# Side-chain changes in a minibinder for DNA polymerase III subunit delta

The target is DNA polymerase III subunit delta from Pseudomonas.

Target sequence: MNQHDQAAGLRQWAQQRVAQPTLMLFGSAKEAALAEQTLERWHRQGQRWVGDPACWQVRAVDNYRSDLPERWGVWIDSDLDAFRRTFTTLRRLREQGGPVQVLALHAGFAQQGLLNNLREAVQRYLGVRLLLITETHT

Starting minibinder: MSGLNLKEVKERMREAADELRELAKKMPPAPKGIPKSIFAYNNGVKIPFSLVPEELASPEIRKEYRRIMKELNELAKLYSKLKKEEEAAQ

Backbone model:
Amino acid sequence: MNQHDQAAGLRQWAQQRVAQPTLMLFGSAKEAALAEQTLERWHRQGQRWVGDPACWQVRAVDNYRSDLPERWGVWIDSDLDAFRRTFTTLRRLREQGGPVQVLALHAGFAQQGLLNNLREAVQRYLGVRLLLITETHT
Amino acid sequence: MSGLNLKEVKERMREAADELRELAKKMPPAPKGIPKSIFAYNNGVKIPFSLVPEELASPEIRKEYRRIMKELNELAKLYSKLKKEEEAAQ
């Protein structure tokens, strides 16, 4: 998958026009705080779709409900076992009727191959398009 | 782990990946439509990641999987650190 495909998915994911966009995080309040830091990092790196990071409301929930906002994310931990845990989290989200597009948030995970393989696995086995941000930091 | 070079760390990662491969043979089946594991490369080492929900495996298998994954995680972090140090020295 090339960057143009990711950019199109990101525009579609962010396209809903509201004064204060909401990111629903399938996870904990602790992870929501980490996700806010990630949005700030992406803004500094020039990710234009983020806009002003302070305008985002990040709301953590542990169960899906169809009356919740449409933009969903998941926090991905930095350890190798995060692959298994994140796959399991997304499987549960799908079993609850959750969205088919989910933003991946992380602390700038250096193991890009692992994230790419996770994206491929969740697409193939769960039908979830995991949106990964290509970061230029080394 | 201190004092290892890149080659030694990579060899230990391969050994841990082999342990995961043997452990996978003892894993119960994954849910319908999901394979028991999927392979991914980390620092040039092919690692089998389990897709079997943790609650389906026996406590002994869960403990062993977590032990090996913890070791792999520590080795992967060390590899990245040593590689950065090697590149900075050039």

All structures and binding changes here come from a computational model of the interface, not from measurements.

## Leucine 51 to tyrosine and valine 52 to glutamine

The first candidate changes the binder's leucine 51 to tyrosine and valine 52 to glutamine, and predicted binding comes out about level with the start.

Leu51, in a loop, rests against the target's Phe83 and Phe87. Tyrosine keeps Phe87 but trades Phe83 for a hydrogen bond to the target's Arg91. Next door, Val52's backbone hydrogen bond to the target's Arg84 gives way to a glutamine contact with Thr88. The gains and losses may cancel, and neither change is kept.

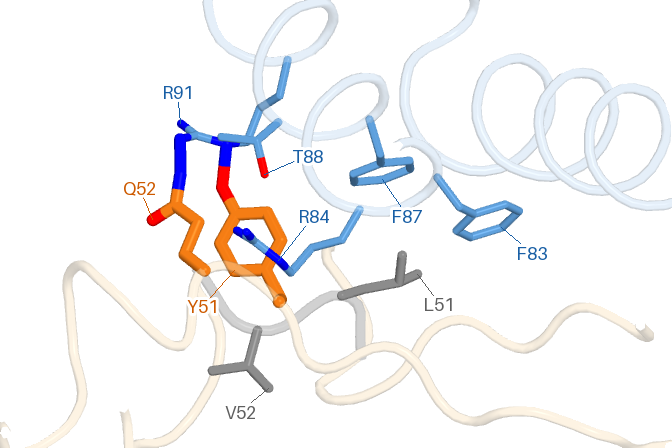
Leucine 51 to tyrosine and valine 52 to glutamine, with old side chains gray, new ones orange, and the target's Phe83, Arg84, Phe87, Thr88 and Arg91 blue. Each close-up shows one of several predicted models, with close polar atoms joined by dashes; some don't hold up in repeat predictions, and the text doesn't count them.

## Valine 52 to glutamine and asparagine 73 to methionine

Taken together, valine 52 to glutamine and asparagine 73 to methionine appear to strongly disfavor binding in the model.

Asn73, in the binder's second helix, touches the target's Asp79 and hydrogen-bonds to the backbone of its Leu80. Methionine cannot replace that bond, and Val52's link to the target's Arg84 is also at risk. This candidate cannot be placed reliably on the target, so the explanation is tentative.

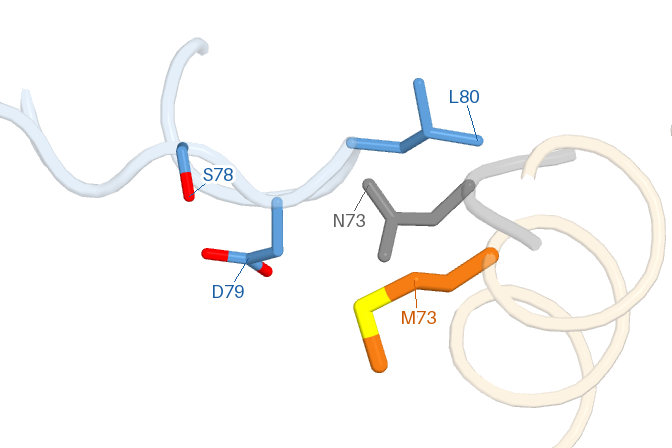
Asparagine 73 to methionine, beside the target's Ser78, Asp79 and Leu80.

## Serine 50 to arginine and leucine 72 to tyrosine

Change serine 50 to arginine and leucine 72 to tyrosine, and the design ends up a much weaker predicted binder.

The binder's Ser50, on the second strand, lies against the target's Arg84, while Leu72 only grazes the target's Leu80. The new arrangement is uncertain. One arginine could repel the other, or the tyrosine ring could fit poorly.

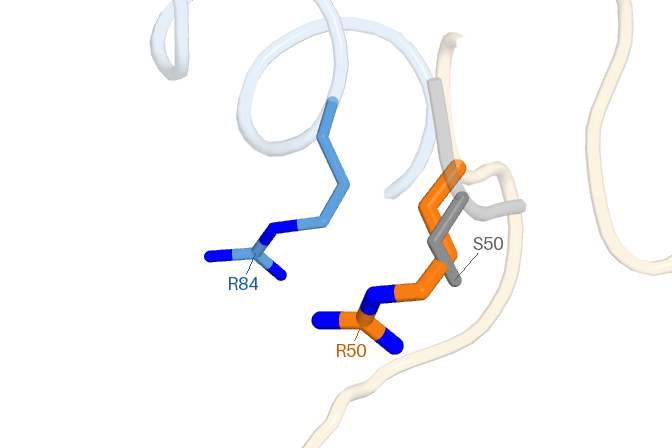
Serine 50 to arginine, with the target's Arg84.

## Tyrosine 65 to glutamine and methionine 69 to arginine

Per the model, changing tyrosine 65 to glutamine and methionine 69 to arginine moves binding downward.

Both sit on the binder's second helix, where Tyr65 meets the target's Arg84 and Met69 covers its Leu80 and Asp81. No dependable structure emerges, but replacing a ring and a greasy chain with polar groups plausibly costs useful packing.

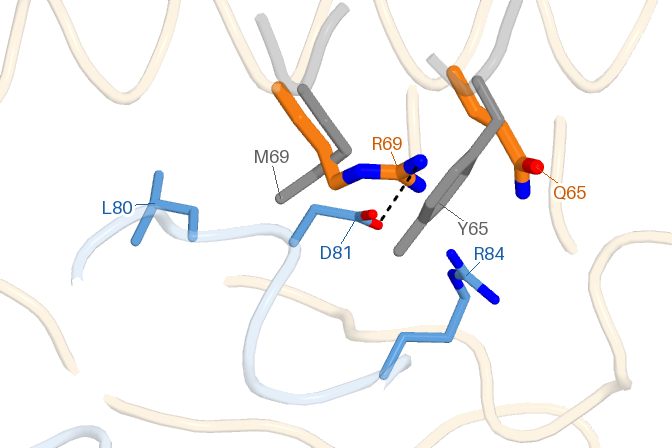
Tyrosine 65 to glutamine and methionine 69 to arginine, near the target's Leu80, Asp81 and Arg84.

## Leucine 72 to phenylalanine

Leucine 72 to phenylalanine is evaluated for its effect on binding, and the prediction is highly unfavorable.

Leu72's faint contact with the target's Leu80 does not explain so large a loss, and the phenylalanine's placement is unresolved. A rigid ring may disturb how the second helix sits within the binder.

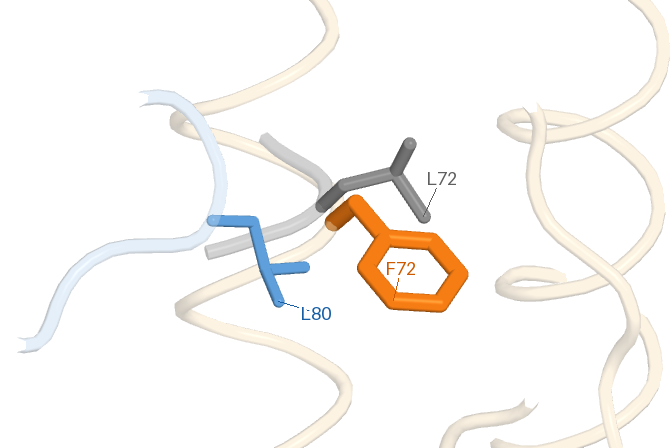
Leucine 72 to phenylalanine, next to the target's Leu80.

## Leucine 51 to tryptophan and methionine 69 to isoleucine

For leucine 51 to tryptophan with methionine 69 to isoleucine, the computed result is a loss of binding relative to the best design so far.

The model leaves this complex unsettled. Tryptophan may be too bulky for leucine's place against the target's Phe83 and Phe87, or branched isoleucine may miss the target's Leu80 and Asp81, which methionine reaches.

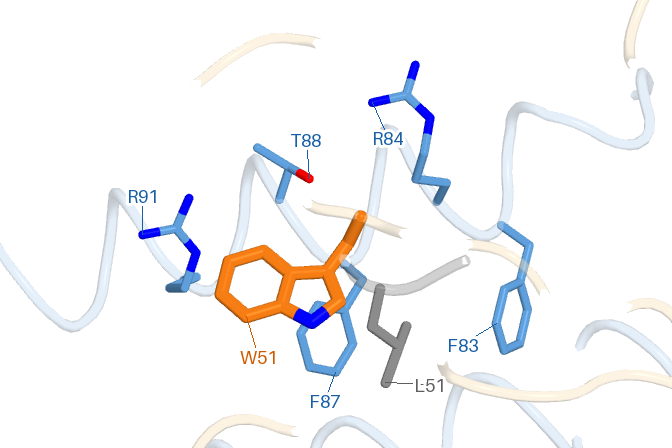
Leucine 51 to tryptophan, among the target's Phe83, Arg84, Phe87, Thr88 and Arg91.

## Methionine 69 to leucine

On its own, methionine 69 to leucine appears to weigh heavily against predicted binding.

Leucine is also hydrophobic, yet it yields no trustworthy binding geometry. Lying across the target's Leu80 and Asp81 may require methionine's long, unbranched, uncharged chain, which would fit the arginine and isoleucine candidates too. The start remains the best design so far.

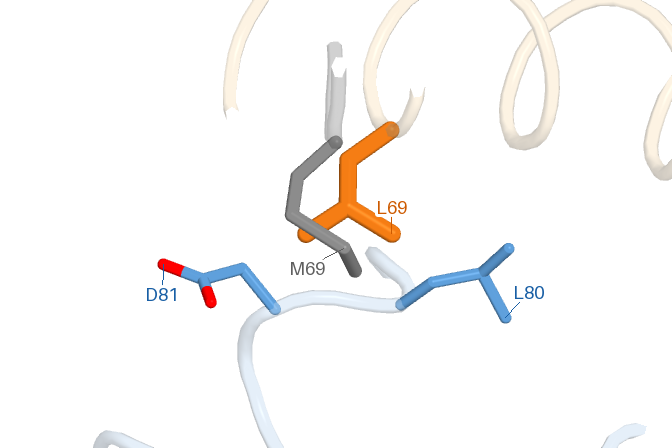
Methionine 69 to leucine, with the target's Leu80 and Asp81.

## Phenylalanine 49 to methionine

Switch phenylalanine 49 to methionine and the design ends up a much stronger binder in the prediction.

From the second strand, Phe49 contacts the target's Leu80, Phe83 and Leu114. Methionine keeps Leu80 and Phe83 but lets go of Leu114, while the binder's Ile34 gains the target's Arg91. A flexible chain may let the binder settle better on this hydrophobic patch, even while touching less of it. The change is carried forward.

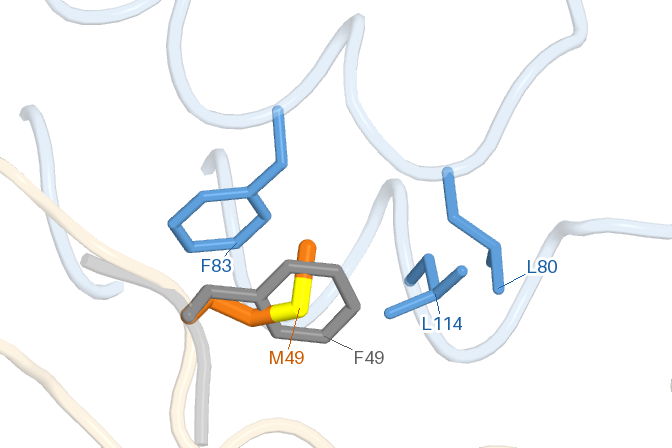
Phenylalanine 49 to methionine, by the target's Leu80, Phe83 and Leu114.

## Proline 53 to tyrosine and alanine 76 to leucine

After proline 53 to tyrosine and alanine 76 to leucine, modelled binding moves sharply downward.

In the best design so far, Pro53 leans on the target's Thr88, and Ala76 skims its Leu80 and Gln111. The new contacts cannot be read with confidence. Losing proline could loosen the loop, and either larger side chain could crowd the interface.

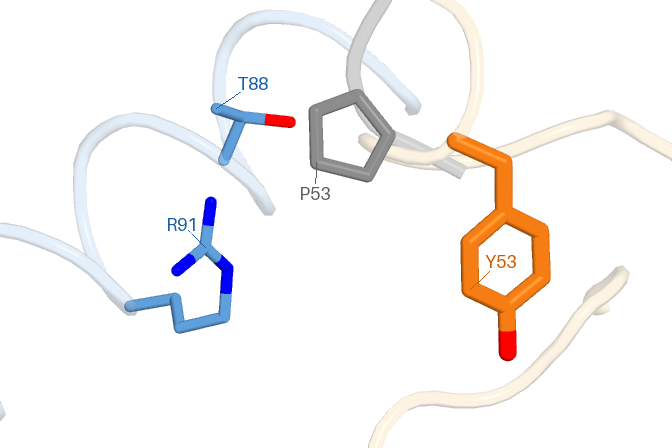
Proline 53 to tyrosine, laid onto the earlier design's pose, with the target's Thr88 and Arg91.

## Leucine 72 to histidine

When leucine 72 to histidine is assessed for binding, the model's call is strongly unfavorable.

Leucine brushes the target's Leu80, whereas histidine makes no lasting target contact. Elsewhere, the binder's Asn42 loses a hydrogen bond to the target's Gln111, and Met49 and Met69 part from the target's Leu80 and Asp81, respectively. Every ring tried at position 72 accompanies a large loss, suggesting that leucine supports neighboring interface residues.

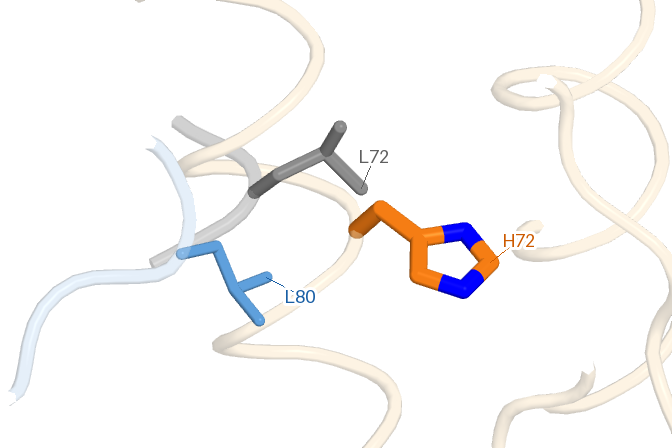
Leucine 72 to histidine, beside the target's Leu80.

## Methionine 27 to isoleucine

With methionine 27 to isoleucine, the result is a large predicted loss of binding against the best design so far.

This loop position gives up a marginal contact with the target's Arg84. The binder's Ser50 now meets that arginine, and Glu54 forms a salt bridge with it. Meanwhile, the target's Arg91 leaves the binder's Pro31 and Ile34 for Pro53. The effect looks indirect, perhaps reflecting a poorer arrangement of the loops around Arg91.

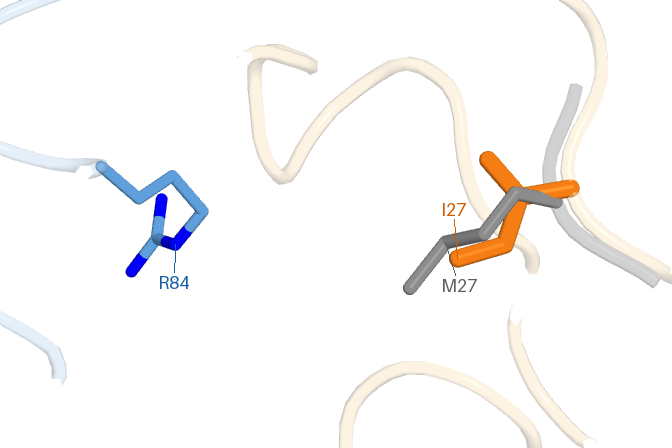
Methionine 27 to isoleucine, with the target's Arg84.

## Isoleucine 47 to methionine and proline 53 to alanine

As a pair, isoleucine 47 to methionine and proline 53 to alanine appear to greatly disfavor computed binding.

Position 47, on the binder's second strand, hardly reaches the target's Leu80 with either side chain. Alanine loses proline's contact with the target's Thr88 and only grazes Arg84, although the binder's Tyr65 gains a hydrogen bond to the target's Asp81. A floppier loop is a possible cause, but neither change is tested alone.

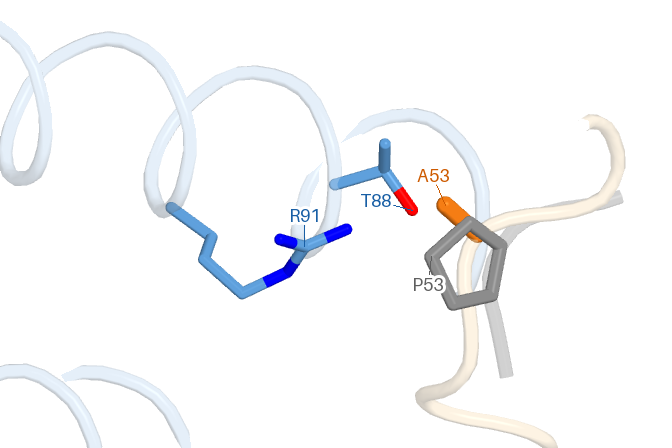
Proline 53 to alanine, near the target's Thr88 and Arg91.

## Alanine 76 to threonine

Change alanine 76 to threonine and the design is expected to be a stronger binder.

Both side chains, on the second helix, sit at the fringe of the target's Leu80 and Gln111, so local contacts explain little. On the binder's first strand, Tyr41 gains a backbone hydrogen bond to the target's Asn117, while Asn42 loses its bond to Gln111. That trade may seat the strand better. Thr76 joins Met49 in the best design so far.

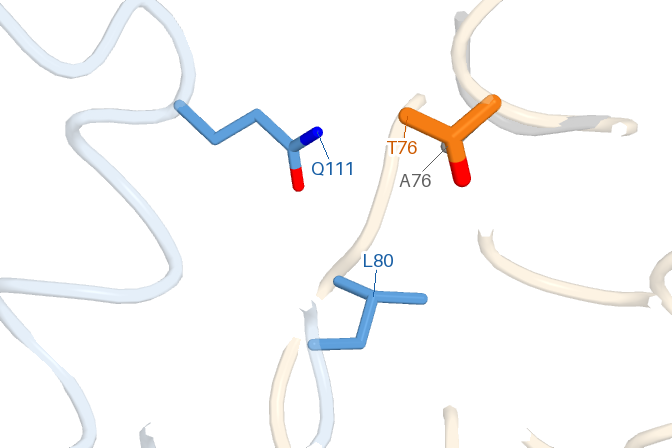
Alanine 76 to threonine, with the target's Leu80 and Gln111.

## Methionine 27 to tyrosine and asparagine 42 to valine

According to the model, methionine 27 to tyrosine plus asparagine 42 to valine moves binding upward.

Tyr27 has no steady hold on the target. Val42 touches the target's Leu80 as asparagine does, but valine suits both a strand and a greasy neighbor. The binder's Met49 slips off Leu80, while its Pro53 meets the target's Thr88. The binder also gains a salt bridge from Glu54 to the target's Arg84 and a hydrogen bond from Tyr65 to the target's Asp81. Either change could be responsible, and both are kept.

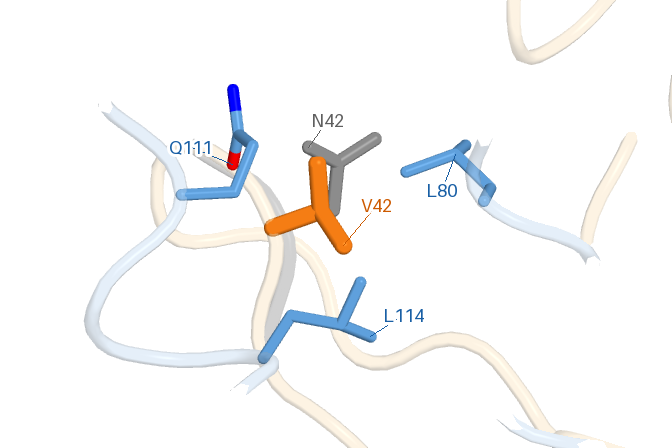
Asparagine 42 to valine, alongside the target's Leu80, Gln111 and Leu114.

## Proline 35 to isoleucine

Proline 35 to isoleucine is judged for its effect on binding, and the computed verdict is very unfavorable.

Either residue contacts the target's Tyr125, but the surroundings shift. The binder's Pro31, Ile34 and Ile38 lose the target's Arg91, Phe87 and Ala121, respectively. New contacts from Ile38 and Met49 to the target's Phe87 and Leu80 apparently do not compensate. Proline's constrained backbone probably keeps this loop in shape.

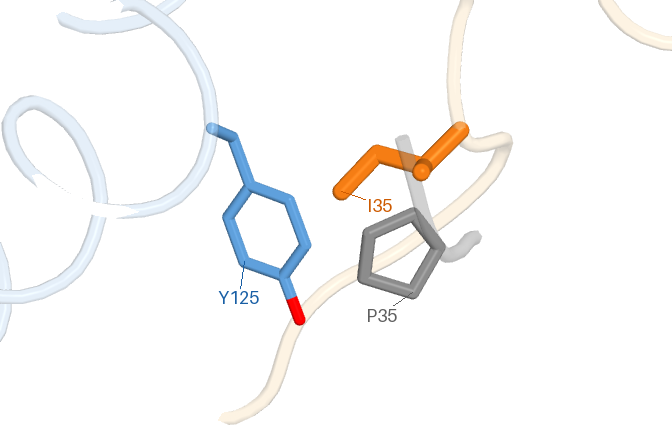
Proline 35 to isoleucine, next to the target's Tyr125.

## Asparagine 73 to lysine

For asparagine 73 to lysine, the predicted result is a loss of binding relative to the best design so far.

Asn73 nestles against the target's Asp79 and Leu80 and hydrogen-bonds to the latter's backbone. Lysine retains only a glancing touch on Leu80. Despite the nearby negative charge, a short, well-placed amide seems more useful than a long, positive chain.

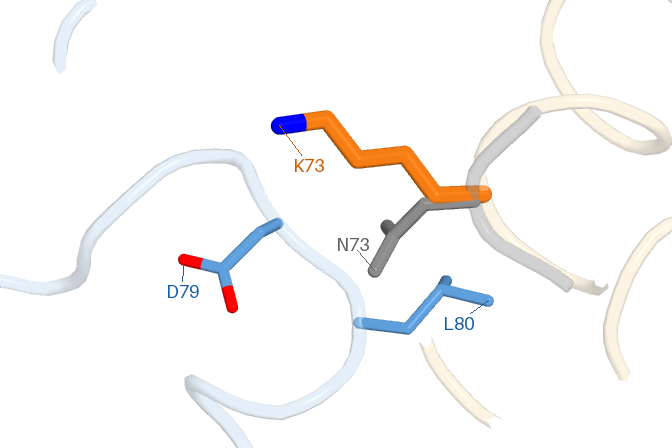
Asparagine 73 to lysine, with the target's Asp79 and Leu80.

## Proline 35 to lysine and methionine 49 to phenylalanine

In combination, proline 35 to lysine and methionine 49 to phenylalanine appear to severely weaken modelled binding.

Lys35 still meets the target's Tyr125, and Phe49 adds the target's Leu80 and Leu114 to Phe83. However, the binder's Pro31 and Pro53 lose the target's Arg91 and Thr88, and Glu54's salt bridge to Arg84 breaks. Earlier candidates cast suspicion on both changes, so neither can be singled out.

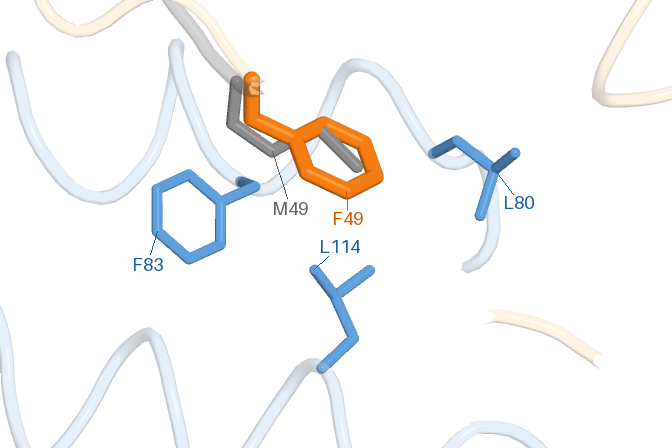
Methionine 49 to phenylalanine, by the target's Leu80, Phe83 and Leu114.

## What this target wants from a binder

The best design overall combines phenylalanine 49 to methionine, alanine 76 to threonine, methionine 27 to tyrosine and asparagine 42 to valine. It is predicted to bind far better than the start, with a confidently modelled interface.

Final sequence: MSGLNLKEVKERMREAADELRELAKKYPPAPKGIPKSIFAYVNGVKIPMSLVPEELASPEIRKEYRRIMKELNELTKLYSKLKKEEEAAQ

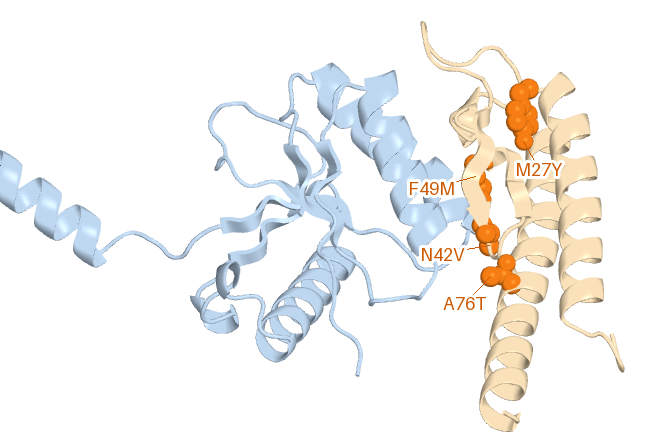
The whole final complex, with the target pale blue, the binder pale orange and side chains that differ from the start as orange spheres.

The predictions favor nonpolar cover for the target's helical Leu80, Phe83 and Phe87, supplied by the binder's Ile34, Ile38, Ala40, Val42, Met49, Leu51 and Met69. Shape seems to matter too: flexible methionine beats phenylalanine at 49 and leucine at 69.

Around that patch, they favor well-placed polar groups. The binder's Asn73, Tyr65 and Tyr41 backbone hydrogen-bond to the target's Leu80 backbone, Asp81 and Asn117, respectively. Its acidic Glu54 and Glu55 pair with the target's Arg84 and Arg92, while prolines 31, 35 and 53 rest against the target's Arg91, Tyr125 and Thr88. At the binder's margins, the model prefers leucine at 72 and threonine at 76.

The predictions argue against rings at binder position 72, isoleucine at 27, and the tested replacements for Pro35, Met69 and Asn73. Arginine at 50, tryptophan at 51 and replacing Pro53 also look risky, though that evidence comes only from paired changes.